# Editing an antibody Fv against a Rhodobacterales phasin

A helical surface crowded with charged and polar side chains poses a difficult chemical problem, because any group that a binder buries must be compensated for the water it loses. The target here was such a protein, a phasin family member from Rhodobacterales, possibly represented by a single domain. All structures and effects on binding described below were predicted by a model, and none was established by experiment.

Target sequence: MGRSKTDTGAGSATATTMAGGPEAMRAWQAVFSESTRFISDRLQQDLETQKAMLACKTPAELLQVQAEFYKTAMDQYAKEAAHLYELMSKATESSLKQAGTAFSRGYDDVPL

Starting design: VH: EVKLQESGPSLVKPSQTLSLTCSVTGDSPPFTPDSWIRQFPGNRLEYMGFVFHIHMAYYNPSLKSRISITRDTSKNQYYLDLNSVTTEDTAVYYCANYRNEYWGQGTTVTVSS VL: DIELTQSPATLSVTPGNSVSISCRASQSVILLLHLFNLFWYQQKSHESPRLLIKYATFYLSGIPSRFSGSGSGTDFTLSINSVETEDLAVYFCQQQINEQLTFGGGTKLEIK

Structure prediction before any mutation:
Amino acid sequence: MGRSKTDTGAGSATATTMAGGPEAMRAWQAVFSESTRFISDRLQQDLETQKAMLACKTPAELLQVQAEFYKTAMDQYAKEAAHLYELMSKATESSLKQAGTAFSRGYDDVPL
Amino acid sequence: EVKLQESGPSLVKPSQTLSLTCSVTGDSPPFTPDSWIRQFPGNRLEYMGFVFHIHMAYYNPSLKSRISITRDTSKNQYYLDLNSVTTEDTAVYYCANYRNEYWGQGTTVTVSS
Amino acid sequence: DIELTQSPATLSVTPGNSVSISCRASQSVILLLHLFNLFWYQQKSHESPRLLIKYATFYLSGIPSRFSGSGSGTDFTLSINSVETEDLAVYFCQQQINEQLTFGGGTKLEIK
């Protein structure tokens, strides 16, 4: 049964041209997926913080919510930047290995 | 890495208060309201509630007047108090972060006379 | 309040075959456009639940590629291609809309 699997052909062709192979394409898809996940998480936390600020009854509570939000956001952005850098480095390495493998794979690996 | 660990009594008598502690160690979580989930015999999971920011708690309506979740940010500890327990509160209790990405090991609590 | 109905309750499969687990929500769990606040967990015996998939379709690091999530609106599916013996577990869906987190009833996957 190849129902949903056959629908990826058009996207695969585009990604293959850019990334240079299936393994490299998967690595770059991981970068995109992680970025989307992070944005979704940040959006939800921003909305939750807005609700918390509206529920504050004193200026001191409001300042505390804002301080916790700011500290948490800064920490998350810093950690995400490092995480994305690592994913992008792996994706770049995969693309270079695909190119190098294509050049170094002579007929040593093929029986004819 | 964030590590969550539940602690508290394993046996509680009916009508008493169940009190559990969640300790958080490791990398400081970026934003983690502490939450509590329990699992009944037969595998059913029930989300109990969480604490968000300062003193903002959201509780499952089925537990509304019996539950209190609090935190001590200086100790990185979160607390569950469940009042007036019955044998139907027998379960494995987990602490977790709000988005449930990190779970503790769970602690089995039996309510029995 | 959003109810999640999982089916089947129990599923028995021979290693190497593929399975699908259904989760149906009583209301839409849409967060943004094509992004859904639906999550999948695996719980092996005597262990805590482990998050497999966020936002219906996004894999976490370290999750085997044989796991995939799909669906939209109110109907969601966890698929396991080429089931392995280590996949023996109970699987739960969860929604996280409006601070009203709820879990599905669980699906026990048995391996023969």
């Amino acid at each position: 049964m190849g129902r949903s699997k056959t629908d990826t052909g058009a996207g695969s062709a585009t990604a293959t041209t850019m990334a240079g192979g299936p393994e490299a394409m998967r690595a770059w898809q991981a970068v995109f997926s992680e970025s989307t996940r992070f944005i979704s998480d940040r959006l939800q936390q921003d909305l939750e913080t807005q609700k918390a600020m509206l529920a504050c009854k004193t200026p001191a509570e409001l300042l505390q919510v804002q301080a916790e939000f700011y500290k948490t956001a800064m920490d998350q952005y810093a950690k995400e930047a490092a995480h994305l850098y690592e994913l992008m480095s792996k994706a770049t390495e995969s693309s270079l290995k695909q190119a190098g493998t294509a050049f170094s794979r002579g007929y040593d690996d093929v029986p004819l | 890495e964030v590590k969550l660990q539940e602690s508290g009594p394993s046996l509680v008598k009916p009508s008493q208060t169940l009190s559990l502690t969640c300790s958080v160690t490791g990398d400081s979580p970026p934003f983690t309201p502490d939450s509590w989930i329990r699992q009944f015999p037969g595998n059913r999971l029930e989300y109990m509630g969480f604490v968000f920011h300062i003193h903002m708690a959201y509780y499952n309506p089925s537990l509304k007047s019996r539950i209190s979740i609090t935190r001590d940010t200086s100790k990185n500890q979160y607390y569950l108090d469940l009042n007036s327990v019955t044998t139907e509160d027998t379960a494995v209790y987990y602490c977790a972060n709000y988005r449930n990405e990190y779970w503790g090991q769970g602690t089995t609590v039996t309510v029995s006379s | 309040d959003i109810e999640l109905t999982q089916s089947p309750a129990t599923l028995s499969v021979t290693p190497g075959n593929s399975v699908s687990i259904s989760c149906r929500a009583s209301q839409s769990v849409i967060l943004l456009l094509h992004l859904f606040n639906l999550f999948w967990y695996q719980q092996k015996s005597h262990e805590s639940p482990r998050l497999l998939i966020k936002y219906a379709t996004f894999y976490l690091s370290g999750i085997p590629s044989r796991f995939s999530g799909s669906g939209s609106g109110t109907d969601f599916t966890l698929s396991i291609n080429s089931v392995e013996t280590e996949d023996l577990a109970v699987y739960f869906c969860q929604q996280q809309i409006n601070e009203q987190l709820t879990f599905g009833g669980g699906t026990k996957l048995e391996i023969k």

Binder residues are prefixed H: (heavy chain) or L: (light chain), and target residues have no prefix. Numbering is sequential along each chain. Each mutant was compared with the parent, the best design up to that point. The first parent was the starting design, which could not be placed reliably on the target.

## Mutant 1: H:Y98->F, L:L35->P, L:Y55->E

The edits H:Y98->F, L:L35->P and L:Y55->E were predicted to impair binding. They removed a hydroxyl from CDR-H3, constrained the CDR-L1 backbone and replaced a CDR-L2 ring with an acid. Neither parent nor mutant had a dependable pose, so contacts could not explain the loss.

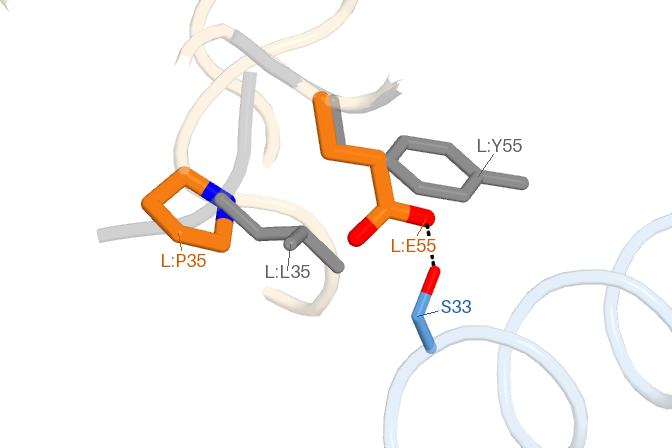
L:Y55->E and L:L35->P are shown near S33, with the old binder overlaid on the new pose, old side chains in gray, new ones in orange and target residues in blue. These views use one predicted model apiece and draw its polar contacts as dashes; the discussion ignores those that don't recur across predictions.

## Mutant 2: H:Y98->P, L:L32->H, L:N37->D

Combining H:Y98->P, L:L32->H and L:N37->D gave a predicted loss. CDR-H3 traded an aromatic ring for proline, while CDR-L1 became more polar and more acidic. The binding mode remained undefined, and the parent was retained.

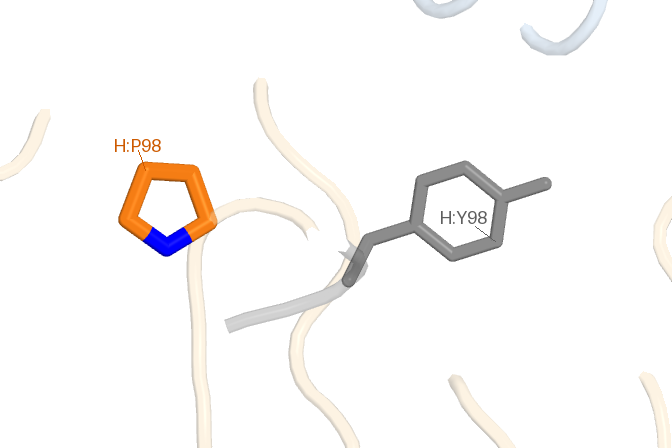
H:Y98->P is shown with the old binder overlaid on the new pose and no target residue near enough to draw.

## Mutant 3: H:P30->T, H:H53->F, L:L31->N, L:F58->D

With H:P30->T, H:H53->F, L:L31->N and L:F58->D, the Fv was less likely to bind, by the model. CDR-H1 lost a proline, CDR-H2 became more hydrophobic, and CDR-L1 and CDR-L2 became more polar. Without a trustworthy pose, no individual edit could be judged.

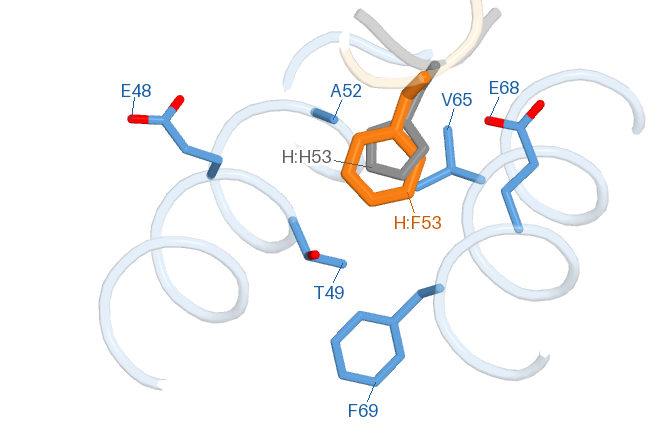
H:H53->F is shown among E48, T49, A52, V65, E68 and F69.

## Mutant 4: H:P30->S, H:F52->N, L:L35->T, L:Y55->W

H:P30->S, H:F52->N, L:L35->T and L:Y55->W together were expected to reduce affinity. Small polar residues replaced nonpolar ones in CDR-H1, CDR-H2 and CDR-L1, and CDR-L2 received a larger ring. The placement stayed too uncertain to suggest a cause.

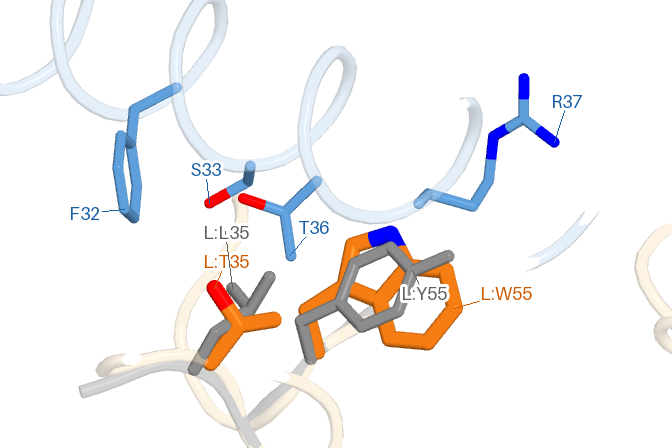
L:Y55->W and L:L35->T are shown near F32, S33, T36 and R37, with the old binder overlaid on the new pose.

## Mutant 5: H:F52->D, H:H53->G, H:Y98->F, L:Y55->L

The set H:F52->D, H:H53->G, H:Y98->F and L:Y55->L was predicted to destabilize the complex. It stripped rings from CDR-H2 and CDR-L2 and a hydroxyl from CDR-H3. Whether those groups had touched the target could not be determined.

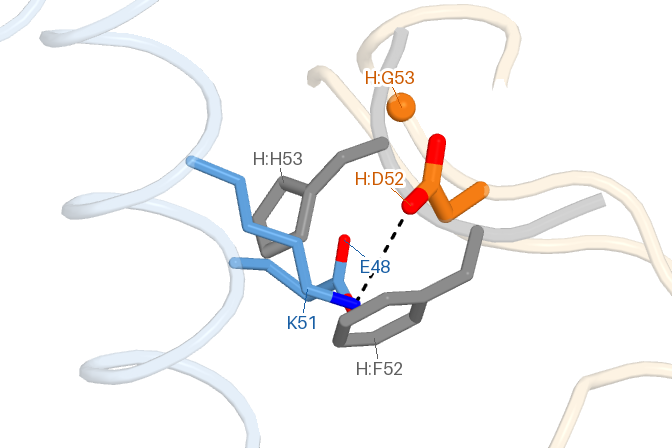
H:H53->G and H:F52->D are shown near E48 and K51, with the old binder overlaid on the new pose.

## Mutant 6: H:I54->T, H:Y98->R, L:L35->H

For H:I54->T, H:Y98->R and L:L35->H, the result was a predicted loss. Aliphatic side chains in CDR-H2 and CDR-L1 became polar, and CDR-H3 gained a positive charge. No credible pose emerged to show whether they had partners.

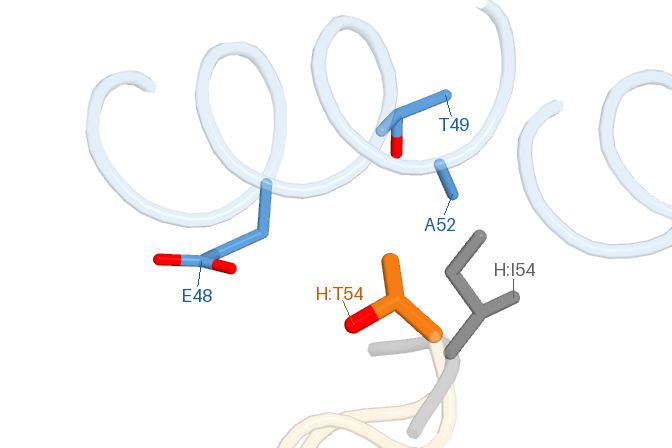
H:I54->T is shown near E48, T49 and A52, with the old binder overlaid on the new pose.

## Mutant 7: H:P30->N, H:F52->R, H:R99->E, L:F58->M

Introducing H:P30->N, H:F52->R, H:R99->E and L:F58->M was predicted to impair binding. The edits put an amide in CDR-H1, a positive charge in CDR-H2 and a flexible chain in CDR-L2, and reversed a CDR-H3 charge. Docking again remained unresolved.

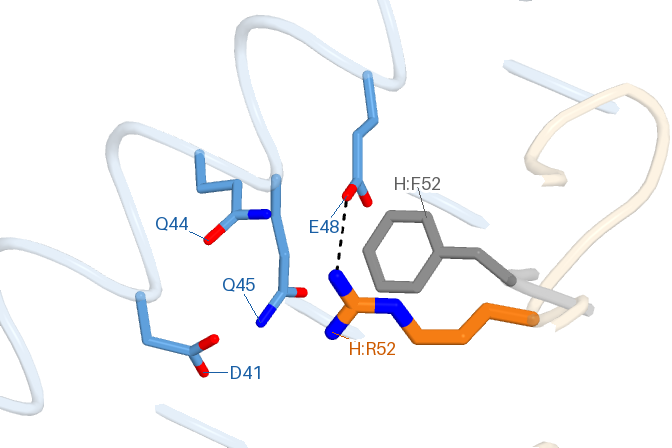
H:F52->R is shown near D41, Q44, Q45 and E48, with the old binder overlaid on the new pose.

## Mutant 8: H:S28->I, H:P30->Y, H:E101->D, L:F58->R

H:S28->I, H:P30->Y, H:E101->D and L:F58->R left the Fv less likely to bind, by the model. CDR-H1 grew bulkier, a CDR-H3 acid was shortened and CDR-L2 gained a positive charge. No reliable contacts accounted for the result, and the starting design remained the parent.

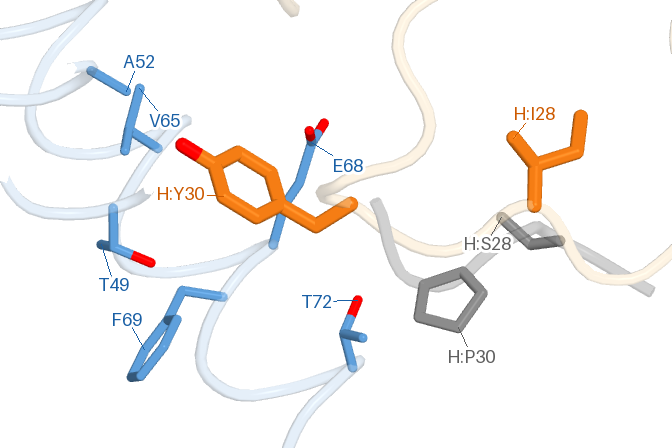
H:P30->Y and H:S28->I are shown near T49, A52, V65, E68, F69 and T72, with the old binder overlaid on the new pose.

## Mutant 9: H:M56->Y, L:L35->V, L:Q96->S

The edits H:M56->Y, L:L35->V and L:Q96->S produced a large predicted gain, and a defined pose appeared. H:Y56 in CDR-H2 rested against K51 and A52, where a flat ring could plausibly cover the lysine's hydrocarbon stem and the small alanine. L:V35 in CDR-L1 only grazed T36 and S40, and L:S96 in CDR-L3 made no persistent contact.

The tyrosine offered the most direct explanation, but the shorter light-chain residues might also have eased the fit. All three edits were carried into the new parent.

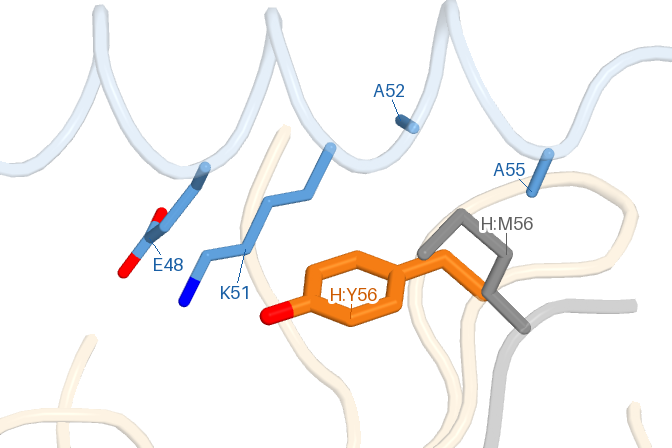
H:M56->Y is shown beside E48, K51, A52 and A55, with the old binder overlaid on the new pose.

## Mutant 10: H:H55->R, L:F58->D, L:L60->E

H:H55->R, L:F58->D and L:L60->E were predicted to destabilize the complex severely. In the parent, H:H55 in CDR-H2 lay against A55 and E61 and hydrogen-bonded to E61. In CDR-L2, L:F58 covered S33, T36 and R37, while L:L60 had no consistent partner.

The mutant no longer had a reliable pose. Arginine could in principle have paired with E61, but may have fitted poorly where a compact ring had sat. Its effect could not be separated from that of the new acids.

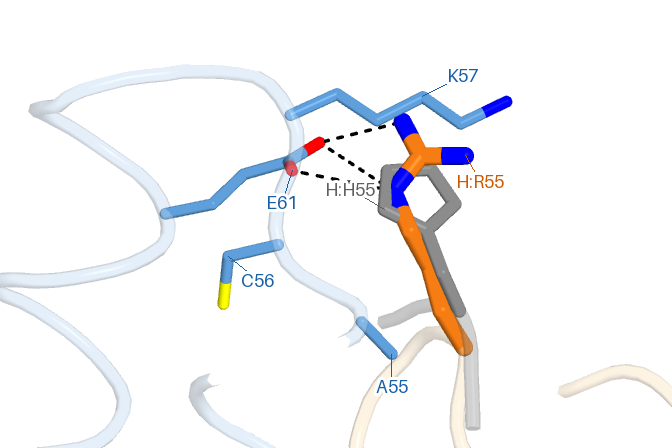
H:H55->R is shown with A55, C56, K57 and E61.

## Mutant 11: H:Y56->W, L:K54->H, L:Y55->K

The combination H:Y56->W, L:K54->H and L:Y55->K was expected to reduce affinity. The larger CDR-H2 ring contacted E48 and K51 instead of K51 and A52. Framework residue L:K54 had formed a salt bridge with D41 while lying close to the like-charged R37, whereas histidine hydrogen-bonded to D41 and leaned on R37.

In CDR-L2, L:Y55 had packed against S40 and D41 and hydrogen-bonded to D41. Its replacement, lysine, took over the salt bridge and hydrogen-bonded to S40 and Q44. L:E99 also lost contact with K51. The new polar bonds perhaps failed to repay the lost packing, and the parent was kept.

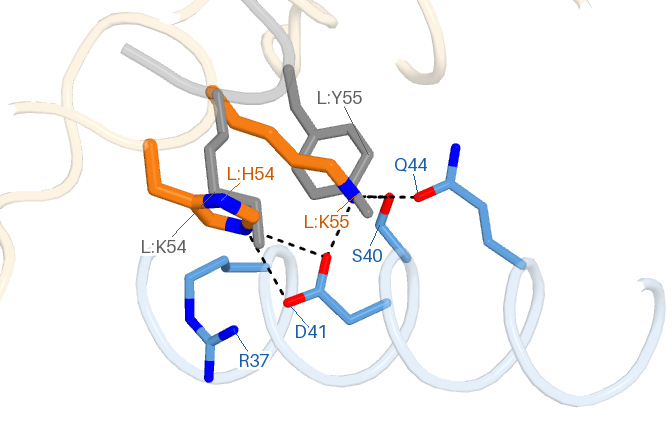
L:Y55->K and L:K54->H are shown with R37, S40, D41 and Q44.

## Mutant 12: H:P33->R, H:H53->F, L:L31->N

H:P33->R, H:H53->F and L:L31->N were predicted to improve binding. In CDR-H1, proline had merely rested on E48, whereas arginine formed a salt bridge with it. H:F53 in CDR-H2 kept the histidine's packing on Q64 and V65 but gave up its contact and hydrogen bond with E68. In CDR-L1, leucine's contact with L43 was exchanged for an asparagine hydrogen bond to S40.

The pose shifted, bringing H:F31 onto V65 and H:Y56 onto E48. H:R99 left Q45 and paired with D41, while L:K54 lost its bridge to D41 and L:L32 left L43. Charge pairing at E48 was a plausible contributor, though no mutant isolated it. This design became the parent, including two edits that had been part of a predicted loss in mutant 3.

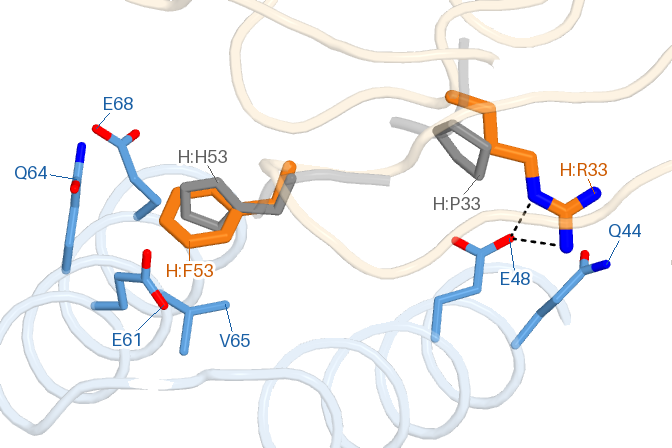
H:H53->F and H:P33->R are shown with Q44, E48, E61, Q64, V65 and E68.

## Mutant 13: H:P30->T, H:I54->A, L:N37->R

Together, H:P30->T, H:I54->A and L:N37->R caused a large predicted loss. In CDR-H1, proline had only brushed E68 and T72, while threonine packed against E68 and hydrogen-bonded to T72. In CDR-L1, L:R37 formed a salt bridge with D41 and a hydrogen bond to Q44, where asparagine had made no lasting contact.

Shortening H:I54 removed its light contact with E61 and Q64. In addition, H:F31 left V65, H:H55 left K57, and H:F53 moved from Q64 to E68. Because the other edits added contacts, the isoleucine may have been supporting CDR-H2 more than its own contacts implied. The mutant was discarded.

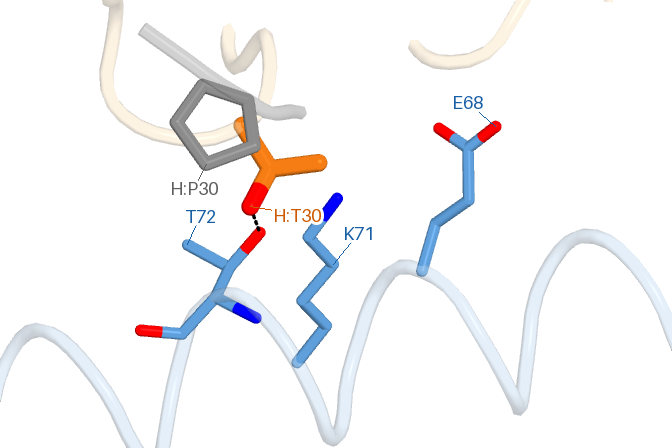
H:P30->T is shown with E68, K71 and T72.

## Mutant 14: H:I54->A, H:H55->S, H:Y58->E, L:F58->D

The edits H:I54->A, H:H55->S, H:Y58->E and L:F58->D were expected to reduce affinity sharply. In CDR-H2, H:A54 only skimmed V65, and H:S55 lost the histidine's packing on A55, K57 and E61 along with its hydrogen bond. H:E58 gained a salt bridge with K51, where tyrosine had lacked a partner. In CDR-L2, a ring lying on S33, E34 and R37 gave way to an acid near the like-charged E34.

H:Y56 also left E48. New packing by H:R33 on E48, H:F53 on E68 and L:V35 on R37 evidently did not compensate, possibly because the trimmed CDR-H2 no longer filled its site. The parent was unchanged.

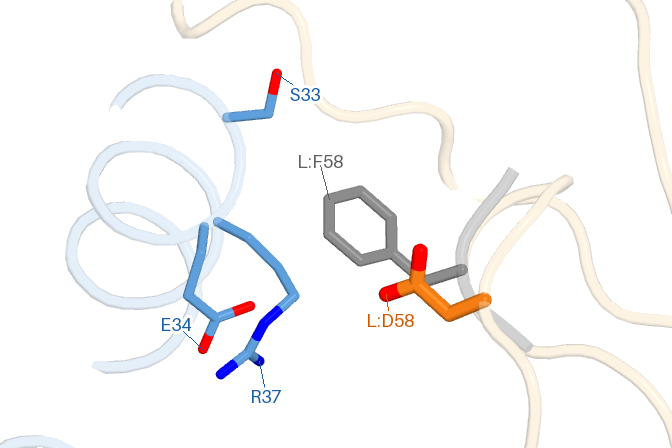
L:F58->D is shown with S33, E34 and R37.

## Mutant 15: H:F31->S, L:F58->D, L:I97->L

With H:F31->S, L:F58->D and L:I97->L, binding was predicted to be impaired. H:F31 in CDR-H1 had spanned T49, V65, E68, F69 and T72, but serine reached only T72, to which it hydrogen-bonded. L:D58 packed and formed a salt bridge with R37, though it remained near E34. Neither residue at L:97 in CDR-L3 engaged the target steadily.

H:F53 left Q64 for T49, A52 and E68, while H:H55 lost K57 and H:Y56 lost E48. Removing the ring from the hydrophobic patch around V65 and F69 seemed the likeliest cost. These edits were not kept.

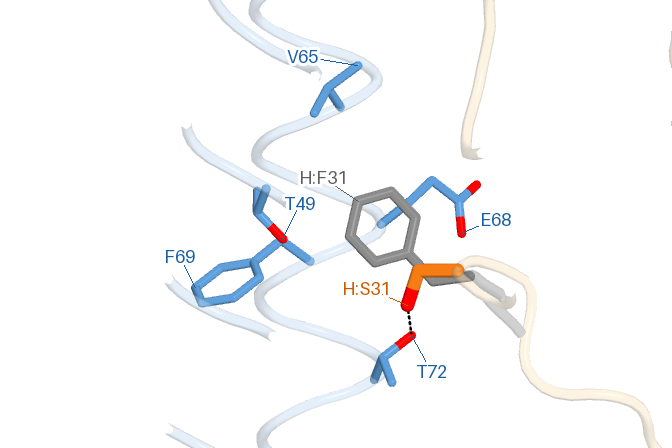
H:F31->S is shown with T49, V65, E68, F69 and T72.

## Mutant 16: H:F52->S, H:F53->N, H:H55->Q

H:F52->S, H:F53->N and H:H55->Q made the Fv far less likely to bind, by the model. These CDR-H2 rings had covered E48 and A52, Q64 and V65, and A55, K57 and E61, respectively. In a different pose, H:S52 scarcely reached E48, H:N53 touched and hydrogen-bonded to T72, and H:Q55 grazed Q64 and V65 with no bond to E61. The polar replacements probably offered too little surface to hold the loop in place, and mutant 12 remained the parent.

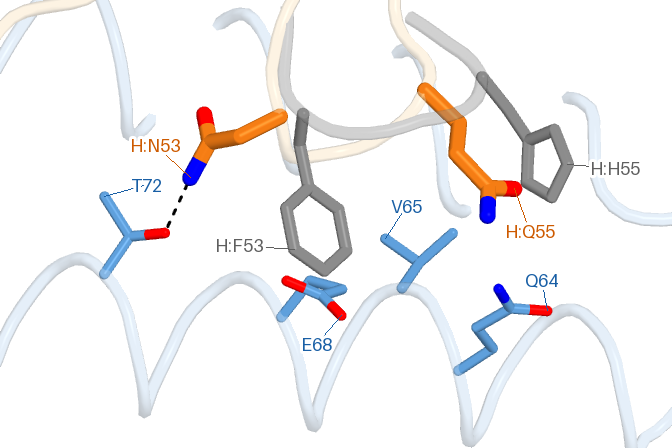
H:F53->N and H:H55->Q are shown near Q64, V65, E68 and T72, with the old binder overlaid on the new pose.

## Mutant 17: H:P30->T, L:N37->R, L:T57->D, L:F58->D

The set H:P30->T, L:N37->R, L:T57->D and L:F58->D was predicted to stabilize the complex. H:T30 replaced proline's glancing contacts with a hydrogen bond to E68. L:R37 again paired with D41 and hydrogen-bonded to Q44. In CDR-L2, the previously unengaged L:57 formed a salt bridge with target R37. So did L:D58, which kept the phenylalanine's packing on that arginine but sat near the like-charged E34.

H:F53 gained contact with E68 and L:V35 with R37, while H:R99 lost a salt bridge with E48. Complementary charges at R37 and D41 may have paid off because the heavy-chain rings and H:I54 were intact. The reappearance of H:P30->T and L:N37->R in a predicted gain also pointed to H:I54->A as the likely liability in mutant 13. All four edits were retained.

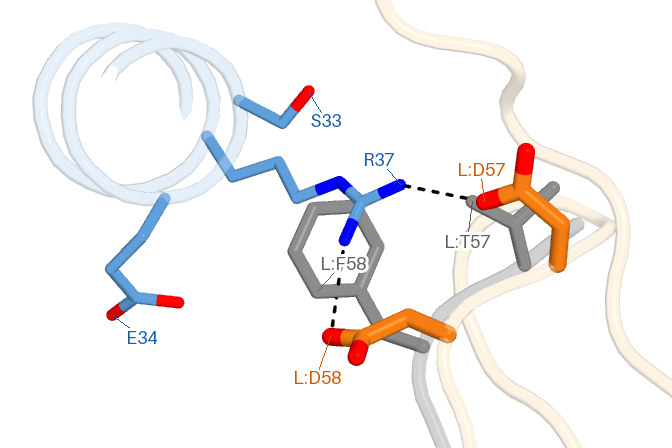
L:F58->D and L:T57->D are shown with S33, E34 and R37.

## The resulting design

Mutant 17 was the best design overall and combined the edits of mutants 9, 12 and 17. It was predicted to bind far better than the starting design, although confidence in its interface was only moderate.

Final design: VH: EVKLQESGPSLVKPSQTLSLTCSVTGDSPTFTRDSWIRQFPGNRLEYMGFVFFIHYAYYNPSLKSRISITRDTSKNQYYLDLNSVTTEDTAVYYCANYRNEYWGQGTTVTVSS VL: DIELTQSPATLSVTPGNSVSISCRASQSVINLLHVFRLFWYQQKSHESPRLLIKYADDYLSGIPSRFSGSGSGTDFTLSINSVETEDLAVYFCQQSINEQLTFGGGTKLEIK

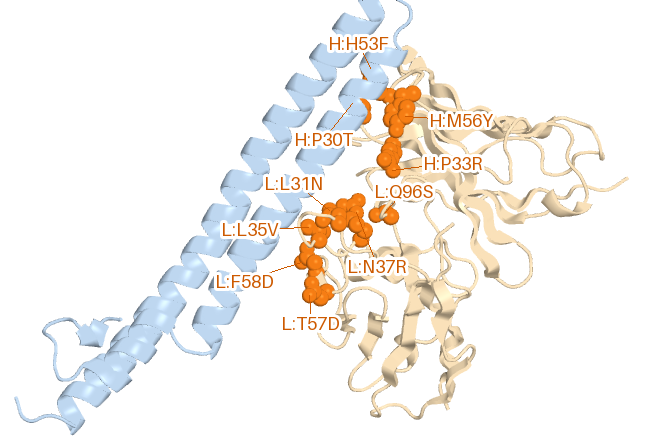
The whole final complex is shown with the target in pale blue, the binder in pale orange and side chains that differ from the start as orange spheres.

## What the predictions favored on this target

The predictions favored a ring-rich heavy-chain surface, with H:F31 over the V65 and F69 patch, H:F52 on E48 and A52, H:F53 on Q64, V65 and E68, and H:Y56 on E48, K51 and A52. Near E61, they favored a branched aliphatic side chain at H:54 and a hydrogen-bonding histidine at H:55.

Around this packing, the preferred side chains complemented the target's charges: H:R33 for E48, L:R37 for D41, L:E99 for K51, and L:D57 and L:D58 for R37. H:T30, L:N31 and L:Y55 supplied hydrogen bonds to E68, S40 and D41, respectively, while the aliphatic L:L33 and L:V35 covered the helix from T36 to S40.

The changes to avoid, by the model, were shrinking H:I54, replacing H:H55 and trading the heavy-chain rings for small polar residues, although each was tested only alongside other edits. An acid at L:58, close to E34, appeared in a predicted gain only when accompanied by L:D57, L:R37 and H:T30. New salt bridges and hydrogen bonds did not rescue predicted binding in mutants that gave up the heavy-chain packing.